Tuning a nanobody against a FlgD/Vpr Ig-like domain

The target, a FlgD/Vpr Ig-like domain-containing protein from Bacteroides sp. SM23_62: MVPNEFELGQNYPNPFNPTTHIQYAIARTADVSLSIFDLMGREIKTLVSDKKSQGSYTAIWDGTDNTGQKVASGIYFYRLKSDGITLTKRMVLLR

The starting binder, a 118-residue nanobody: EVQLVESGGGLVQPGGSLRLSCAASGYTSSIYYMGWYRQAPGKGREFVAAILSSGITLYADSVKGRFTISRDNSKNTVYLQMNSLRAEDTAVYYCAADLSGDTPTVYWGQGTQVTVSS

Predicted starting complex, target first:
């Protein structure tokens, strides 16, 4: 399946503990950023920072920050940025 | 403009109880969640409890079994019942609300002080 638009899926499972999957679609070759943020807007984890071709992808988050430390239960945002498009969704970590 | 108004903070002895309230107003979209964060002196703001529009409730491990979050039927006011309070619960408690829309937008209240001391 070849996607014709940029998309960001709802993470699954949600709520999750501690691992969740995030599907996303890239409509044309571009630099891609997919990152996790807390409610204060602080970046917690960078899951993807790479050039991606058109296609469908899955990123996995294990509930850790960029230093590998476990983050607390709570509400987090994940944000896909690519080709001038920004898509943001919420997820719930319930330990 | 969106406003969150907290109330119910105060001074209480260890083992005591307090009930916090947070009322949201000034929004034009529905609320995805409302909840409570707290910040003790010299520490970062940490999650306490939240209730989602779906009715799912979330609690930090440190408060499970002692704190209960609830909301009124209009979903614009939430309550935090805090029982069996301990000195480590001393903090400024902030209400947070995420107004529903495709892009999350989080609003914060001004905070209400909770002090647990003998």
């Amino acid at each position: 399946m070849v996607p014709n638009e940029f998309e960001l899926g709802q993470n699954y499972p949600n709520p999750f503990n501690p691992t969740t999957h995030i599907q996303y679609a890239i409509a044309r070759t571009a630099d891609v950023s997919l990152s996790i943020f807390d409610l204060m807007g602080r970046e917690i984890k960078t899951l993807v920072s790479d050039k991606k071709s058109q296609g469908s992808y899955t990123a996995i988050w294990d509930g850790t920050d960029n230093t590998g430390q476990k983050v607390a239960s709570g509400i987090y945002f994940y944000r896909l940025k690519s080709d001038g498009i920004t898509l943001t969704k919420r997820m719930v970590l319930l330990r | 403009e969106v406003q969150l108004v907290e109330s119910g903070g105060g001074l209480v002895q260890p083992g005591g109880s307090l009930r916090l309230s947070c009322a949201a107003s000034g929004y034009t979209s529905s609320i995805y969640y409302m909840g409570w964060y707290r910040q003790a002196p010299g520490k970062g703001r940490e999650f306490v409890a939240a209730i989602l529009s779906s009715g799912i409730t979330l609690y930090a491990d440190s408060v499970k079994g002692r704190f209960t979050i609830s909301r009124d039927n209009s979903k614009n006011t939430v309550y935090l019942q805090m029982n069996s309070l301990r000195a480590e619960d001393t903090a400024v408690y902030y209400c947070a609300a995420d107004l529903s829309g495709d892009t999350p937008t989080v609003y914060w209240g001004q905070g209400t002080q909770v002090t647990v001391s003998s």

The site combines target strand residues G74, I75, F77, T88, K89, R90 and V92 with loop residues N14, P15, L39, M40, A72, S73, L94 and R95. Numbering is sequential along each chain, with no antibody scheme. Every structure and outcome here is computed, and no binding has been measured. Each trial mutates the incumbent, the best binder so far.

1. Do Y32L in CDR1 and P104S in CDR3 weaken or strengthen the binder's grip? Result: They are predicted to weaken it greatly. Originally, Y32 lies against target R90, and P104 against target F77, T88 and R90. The variant has no reliable pose, and either lost ring could be responsible.

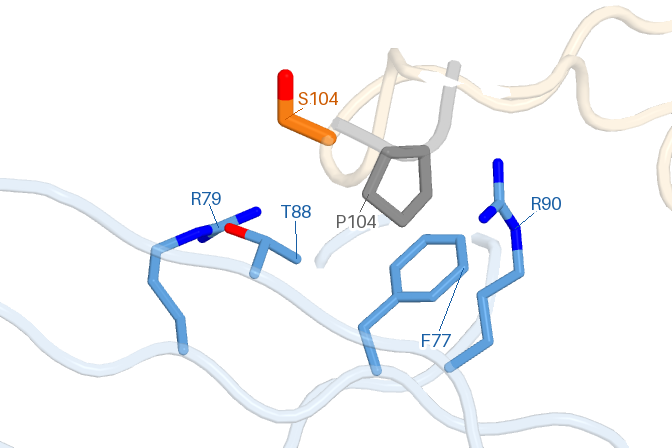
P104S laid onto the earlier pose near target F77, R79, T88 and R90, with the old side chain gray, the new one orange and target residues blue. Here and below, any dashes link polar atoms that lie close in one sampled model; the description keeps to bonds found in a majority of the models.

2. Relative to the incumbent, is S100A in CDR3 tighter or looser? Result: Neither; predicted affinity is about the same. Serine and alanine both only graze target R90, so the hydroxyl seems dispensable. The incumbent stays.

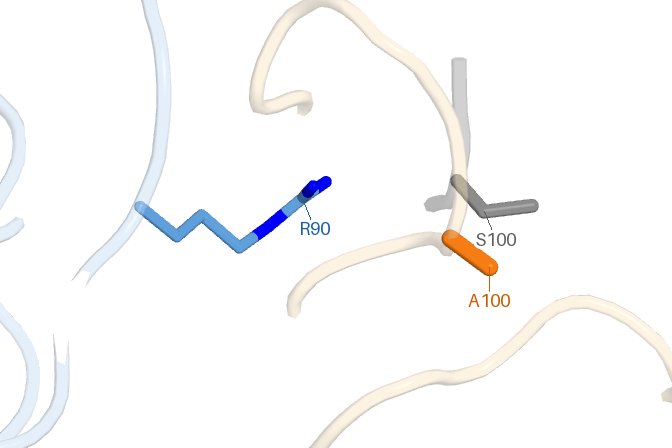
S100A beside target R90.

3. What is the verdict on Y32F with Y33L in CDR1? Result: About the same predicted binding, and neither is kept. F32 still rests on target R90, suggesting that the ring suffices here. L33 retains tyrosine's contact with target I75 but no longer reaches L39.

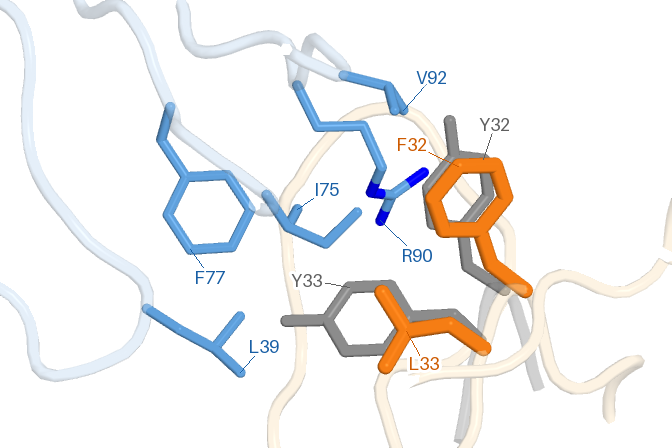
Y33L and Y32F with target L39, I75, F77, R90 and V92.

4. Do L52G in CDR2 and D102Y in CDR3 weaken or strengthen the grip? Result: The modelled grip is far weaker. L52 only brushes target I75 and V92, and D102 brushes T88. Such light contacts do not explain why the variant cannot be placed with confidence.

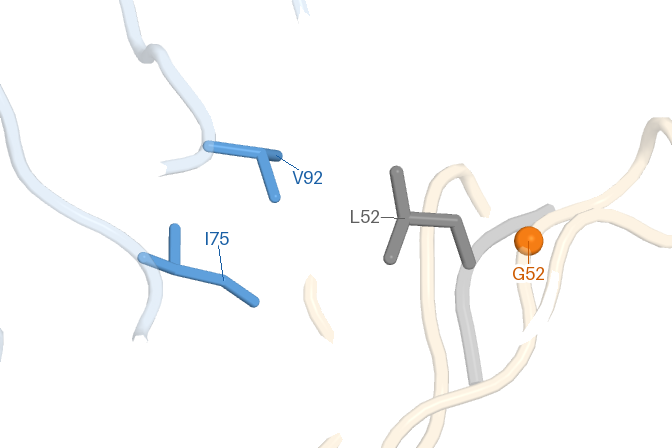
L52G near target I75 and V92.

5. Is the CDR3 variant with S100Y and V106L tighter or looser? Result: Much looser, by prediction. S100 sits at the fringe of target R90, and V106 at the fringe of L39. Both replacements are larger, so crowding is plausible, but no dependable pose emerges to show it.

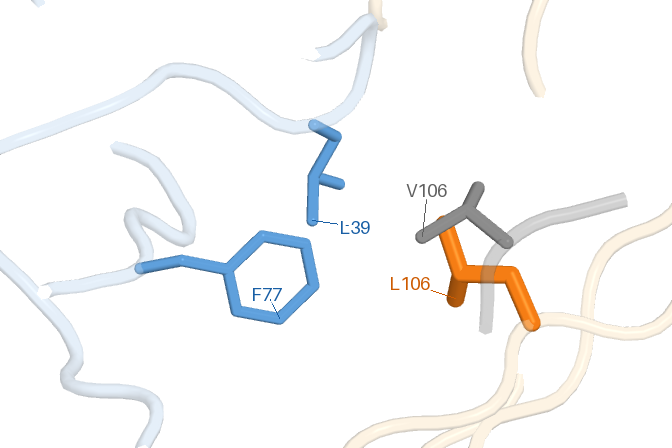
V106L near target L39 and F77.

6. Tighter, looser or the same with P104T alone? Result: Far looser in the model, with no trustworthy pose. Proline fits against target F77, T88 and R90 while restricting the binder's backbone. Threonine is more polar and frees that backbone, which may unsettle CDR3.

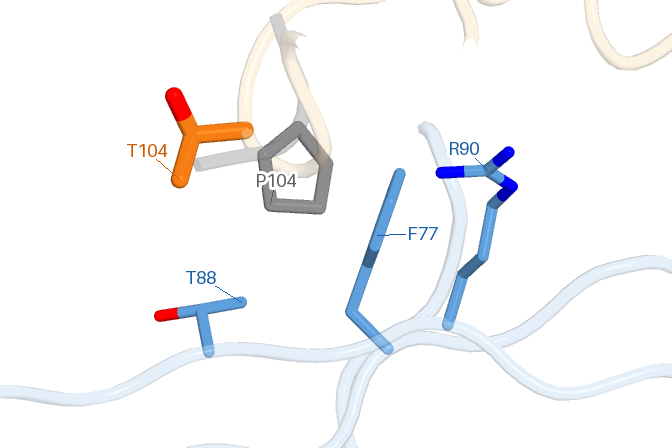
P104T with target F77, T88 and R90.

7. Does P104D weaken or strengthen the grip? Result: It is predicted to weaken it sharply. An acid near target R90 might seem attractive, but it replaces a nonpolar ring beside target F77. The pose becomes uncertain, suggesting that charge cannot substitute for proline's shape.

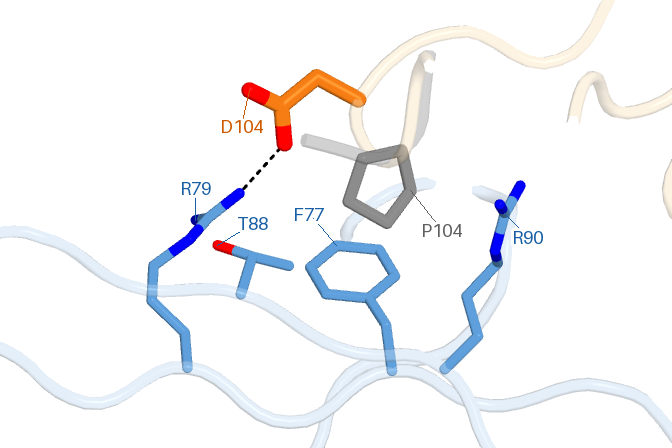
P104D with target F77, R79, T88 and R90.

8. Is Y32I with G101F a tighter or a looser binder? Result: Looser, as computed. In the incumbent, Y32 leans on target R90 and G101 in CDR3 makes a backbone hydrogen bond to it. Either mutation could disturb that arrangement, though the variant's placement is too doubtful to tell.

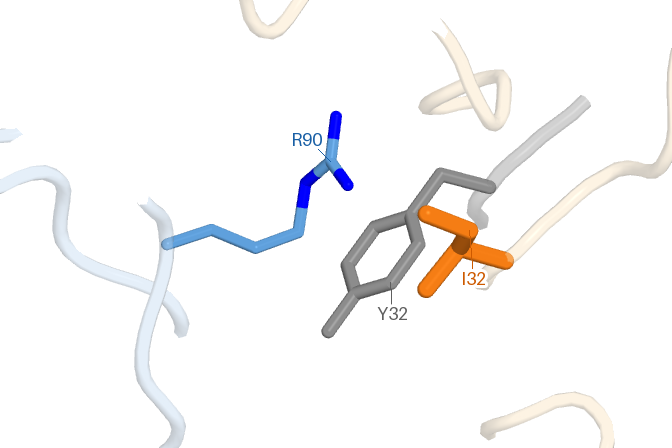
Y32I beside target R90.

9. What is the verdict on L52I with S100A? Result: Predicted binding is tighter, and this becomes the incumbent. I52 skims target I75 and V92 as leucine does, while A100 drifts from target R90. Binder R45 gains a backbone hydrogen bond to target R42, and binder P104 meets target K89. Since S100A alone is neutral, isoleucine's branching may be what helps, though L52I is not tested alone.

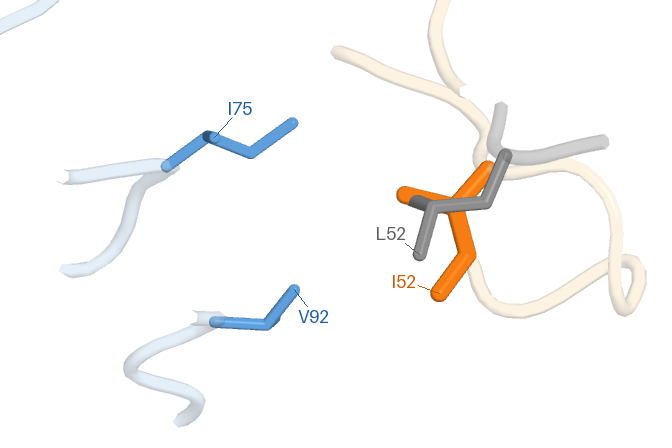
L52I near target I75 and V92.

10. Do L58E in CDR2 and P104V weaken or strengthen the grip? Result: The prediction is a much weaker grip, with no credible pose. L58 lies on target G74, V92 and L94, a nonpolar patch that may suit glutamate poorly. P104, against target T88, K89 and R90, is already sensitive to replacement, so either mutation could be at fault.

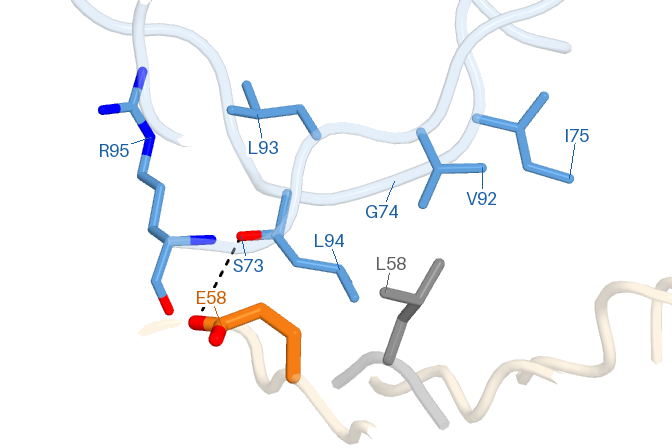
L58E with target S73, G74, I75, V92, L93, L94 and R95.

11. Is the CDR3 variant with G101W and T103Y tighter or looser? Result: Looser in the model. W101 preserves the backbone hydrogen bond to target R90, and Y103 grazes R90 but loses threonine's light touch on T88. Binder K64 gains a hydrogen bond to the backbone of target R95, while binder P104 loses its packing with target K89 and R90. The added bulk may shift the loop.

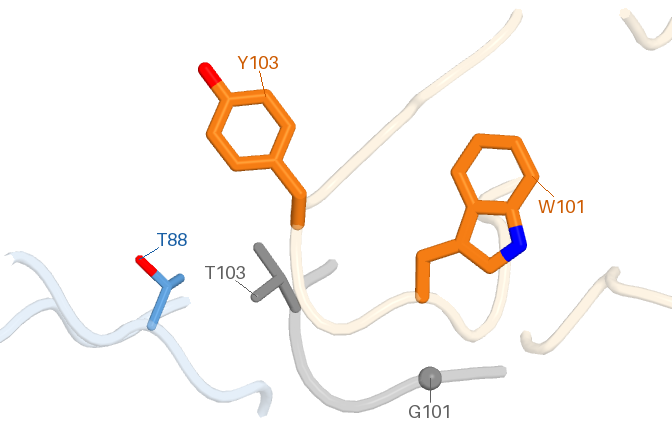
T103Y and G101W with target T88.

12. Tighter, looser or the same with M34T in CDR1? Result: Predicted to be tighter, so it joins the incumbent. Neither methionine nor threonine makes lasting contact with the target, so contacts do not explain the gain. This position usually points into a nanobody's core, and might influence how CDR1 sits.

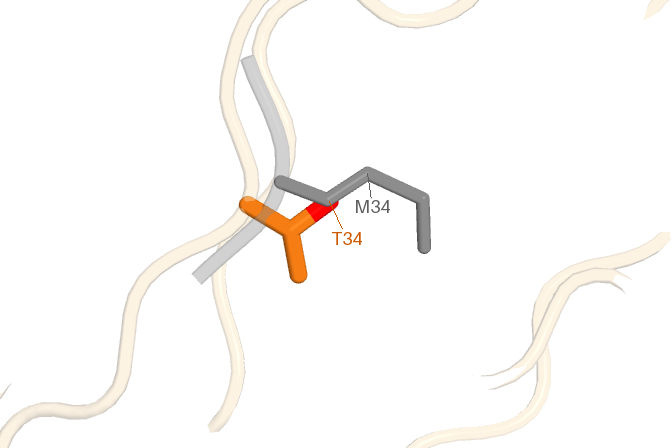
M34T, with no target residue close enough to draw.

13. Does L58G weaken or strengthen the grip? Result: It strengthens the predicted grip greatly and is carried forward. Leucine covers target G74, V92 and L94, whereas glycine only skims L94. Binder Y33 now rests on target G74 and V92 and leaves L39, and binder Y32 gains a hydrogen bond to target N14. Binder Y37 and R45 let go of target M40. Removing the side chain seems to let the nanobody settle into a better fit.

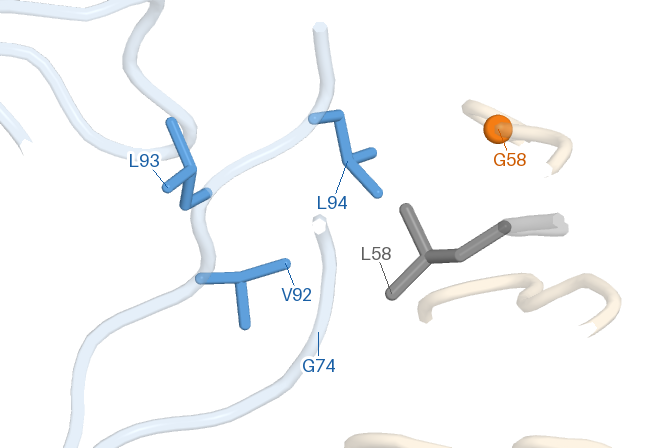
L58G with target G74, V92, L93 and L94.

14. Relative to the incumbent, is T105K in CDR3 tighter or looser? Result: Neither; computed affinity roughly matches. Neither residue engages the target consistently, which probably explains why the added charge matters so little. T105 stays.

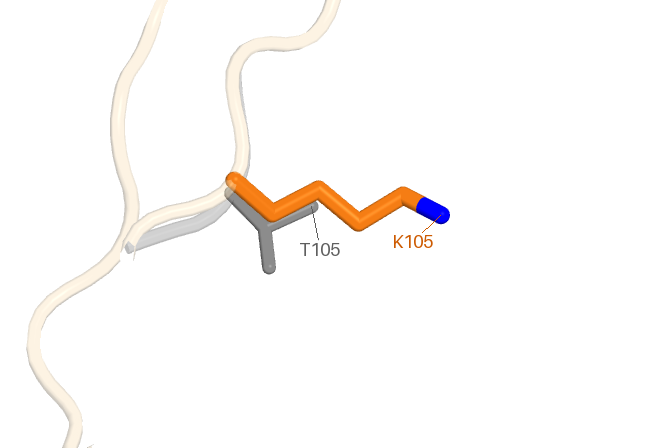
T105K, with no target residue close enough to draw.

15. What is the verdict on P104Q? Result: Far looser predicted binding. Proline nestles against target F77, T88, K89 and R90, while glutamine merely brushes T88 and R90. Binder Y32 and L99 lose their packing and backbone hydrogen bond, respectively, with target R90, and binder I52 comes off target V92. The spread of these losses suggests that proline organizes the surrounding interface.

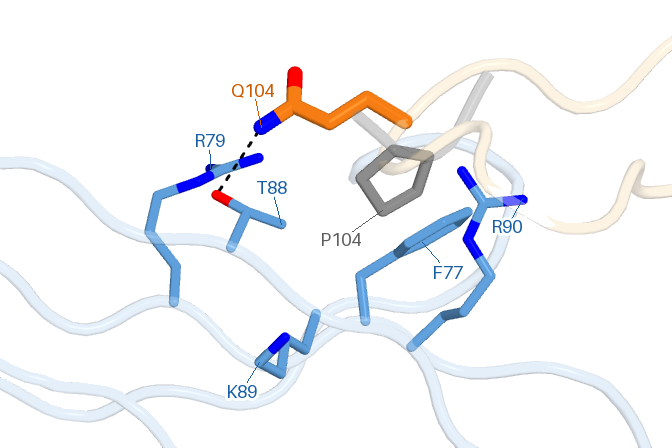
P104Q with target F77, R79, T88, K89 and R90.

16. Do Y33V and I52L weaken or strengthen the grip? Result: They weaken it greatly in the model. Y33 spans target G74, I75 and V92, but valine reaches only I75. L52 keeps isoleucine's contacts with target P15 and V92. Binder Y32, D98 and P104 lose packing with target V92, I75 and R90, respectively, although binder Y37 gains a hydrogen bond to the I75 backbone and F47 meets target L94. Valine may be too short, but the reversal at binder position 52 could also contribute.

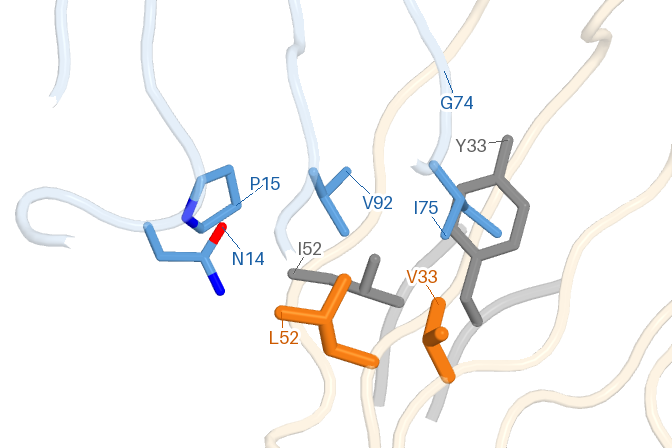
Y33V and I52L with target N14, P15, G74, I75 and V92.

17. Is Y32D with G58F tighter or looser? Result: Predicted to be much looser, with no convincing pose. Aspartate removes the ring that lies on target R90 and V92 and the hydroxyl available to target N14. Phenylalanine restores bulk near target L94, where removing it helps. Either could account for the loss.

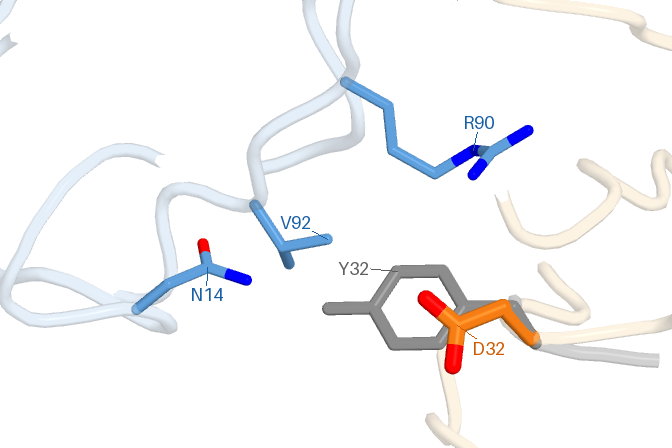
Y32D laid onto the earlier pose near target N14, R90 and V92.

The best design overall comes from trial 13 and carries M34T, L52I, L58G and S100A. Its modelled interface is confident, and it is predicted to bind far better than the start.

Its sequence: EVQLVESGGGLVQPGGSLRLSCAASGYTSSIYYTGWYRQAPGKGREFVAAIISSGITGYADSVKGRFTISRDNSKNTVYLQMNSLRAEDTAVYYCAADLAGDTPTVYWGQGTQVTVSS

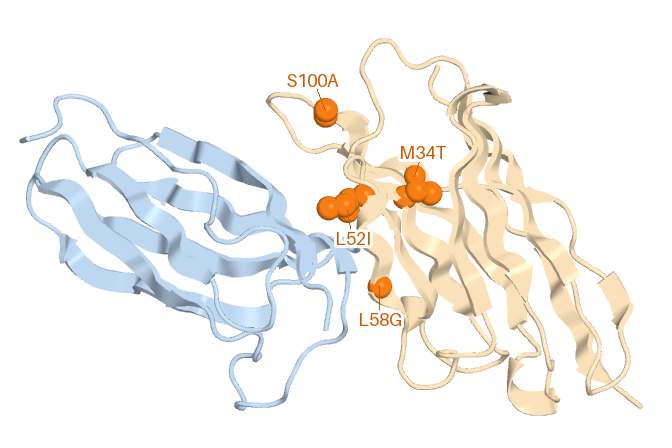
The final complex, with the target pale blue, the binder pale orange and the side chains that differ from the start as orange spheres.

So what does this target want? The predictions favor a binder that surrounds target R90, with a salt bridge from D98, backbone hydrogen bonds from L99 and G101, an aromatic ring at 32 and proline at 104. Binder Y33 and I52 cover the nonpolar surface around target V92, and framework residues Y37, F47 and W108 rest on the target's L39, M40, S73 and G74 region. D98 and those framework residues are never varied, so their roles rest on contacts alone.

The predictions also favor glycine at binder position 58, threonine at 34 and probably isoleucine at 52. Above all, they argue against replacing P104. More tentatively, since the evidence comes from paired mutations, avoid losing the ring at 32, shrinking 33 to valine or loading CDR3 with bulky side chains.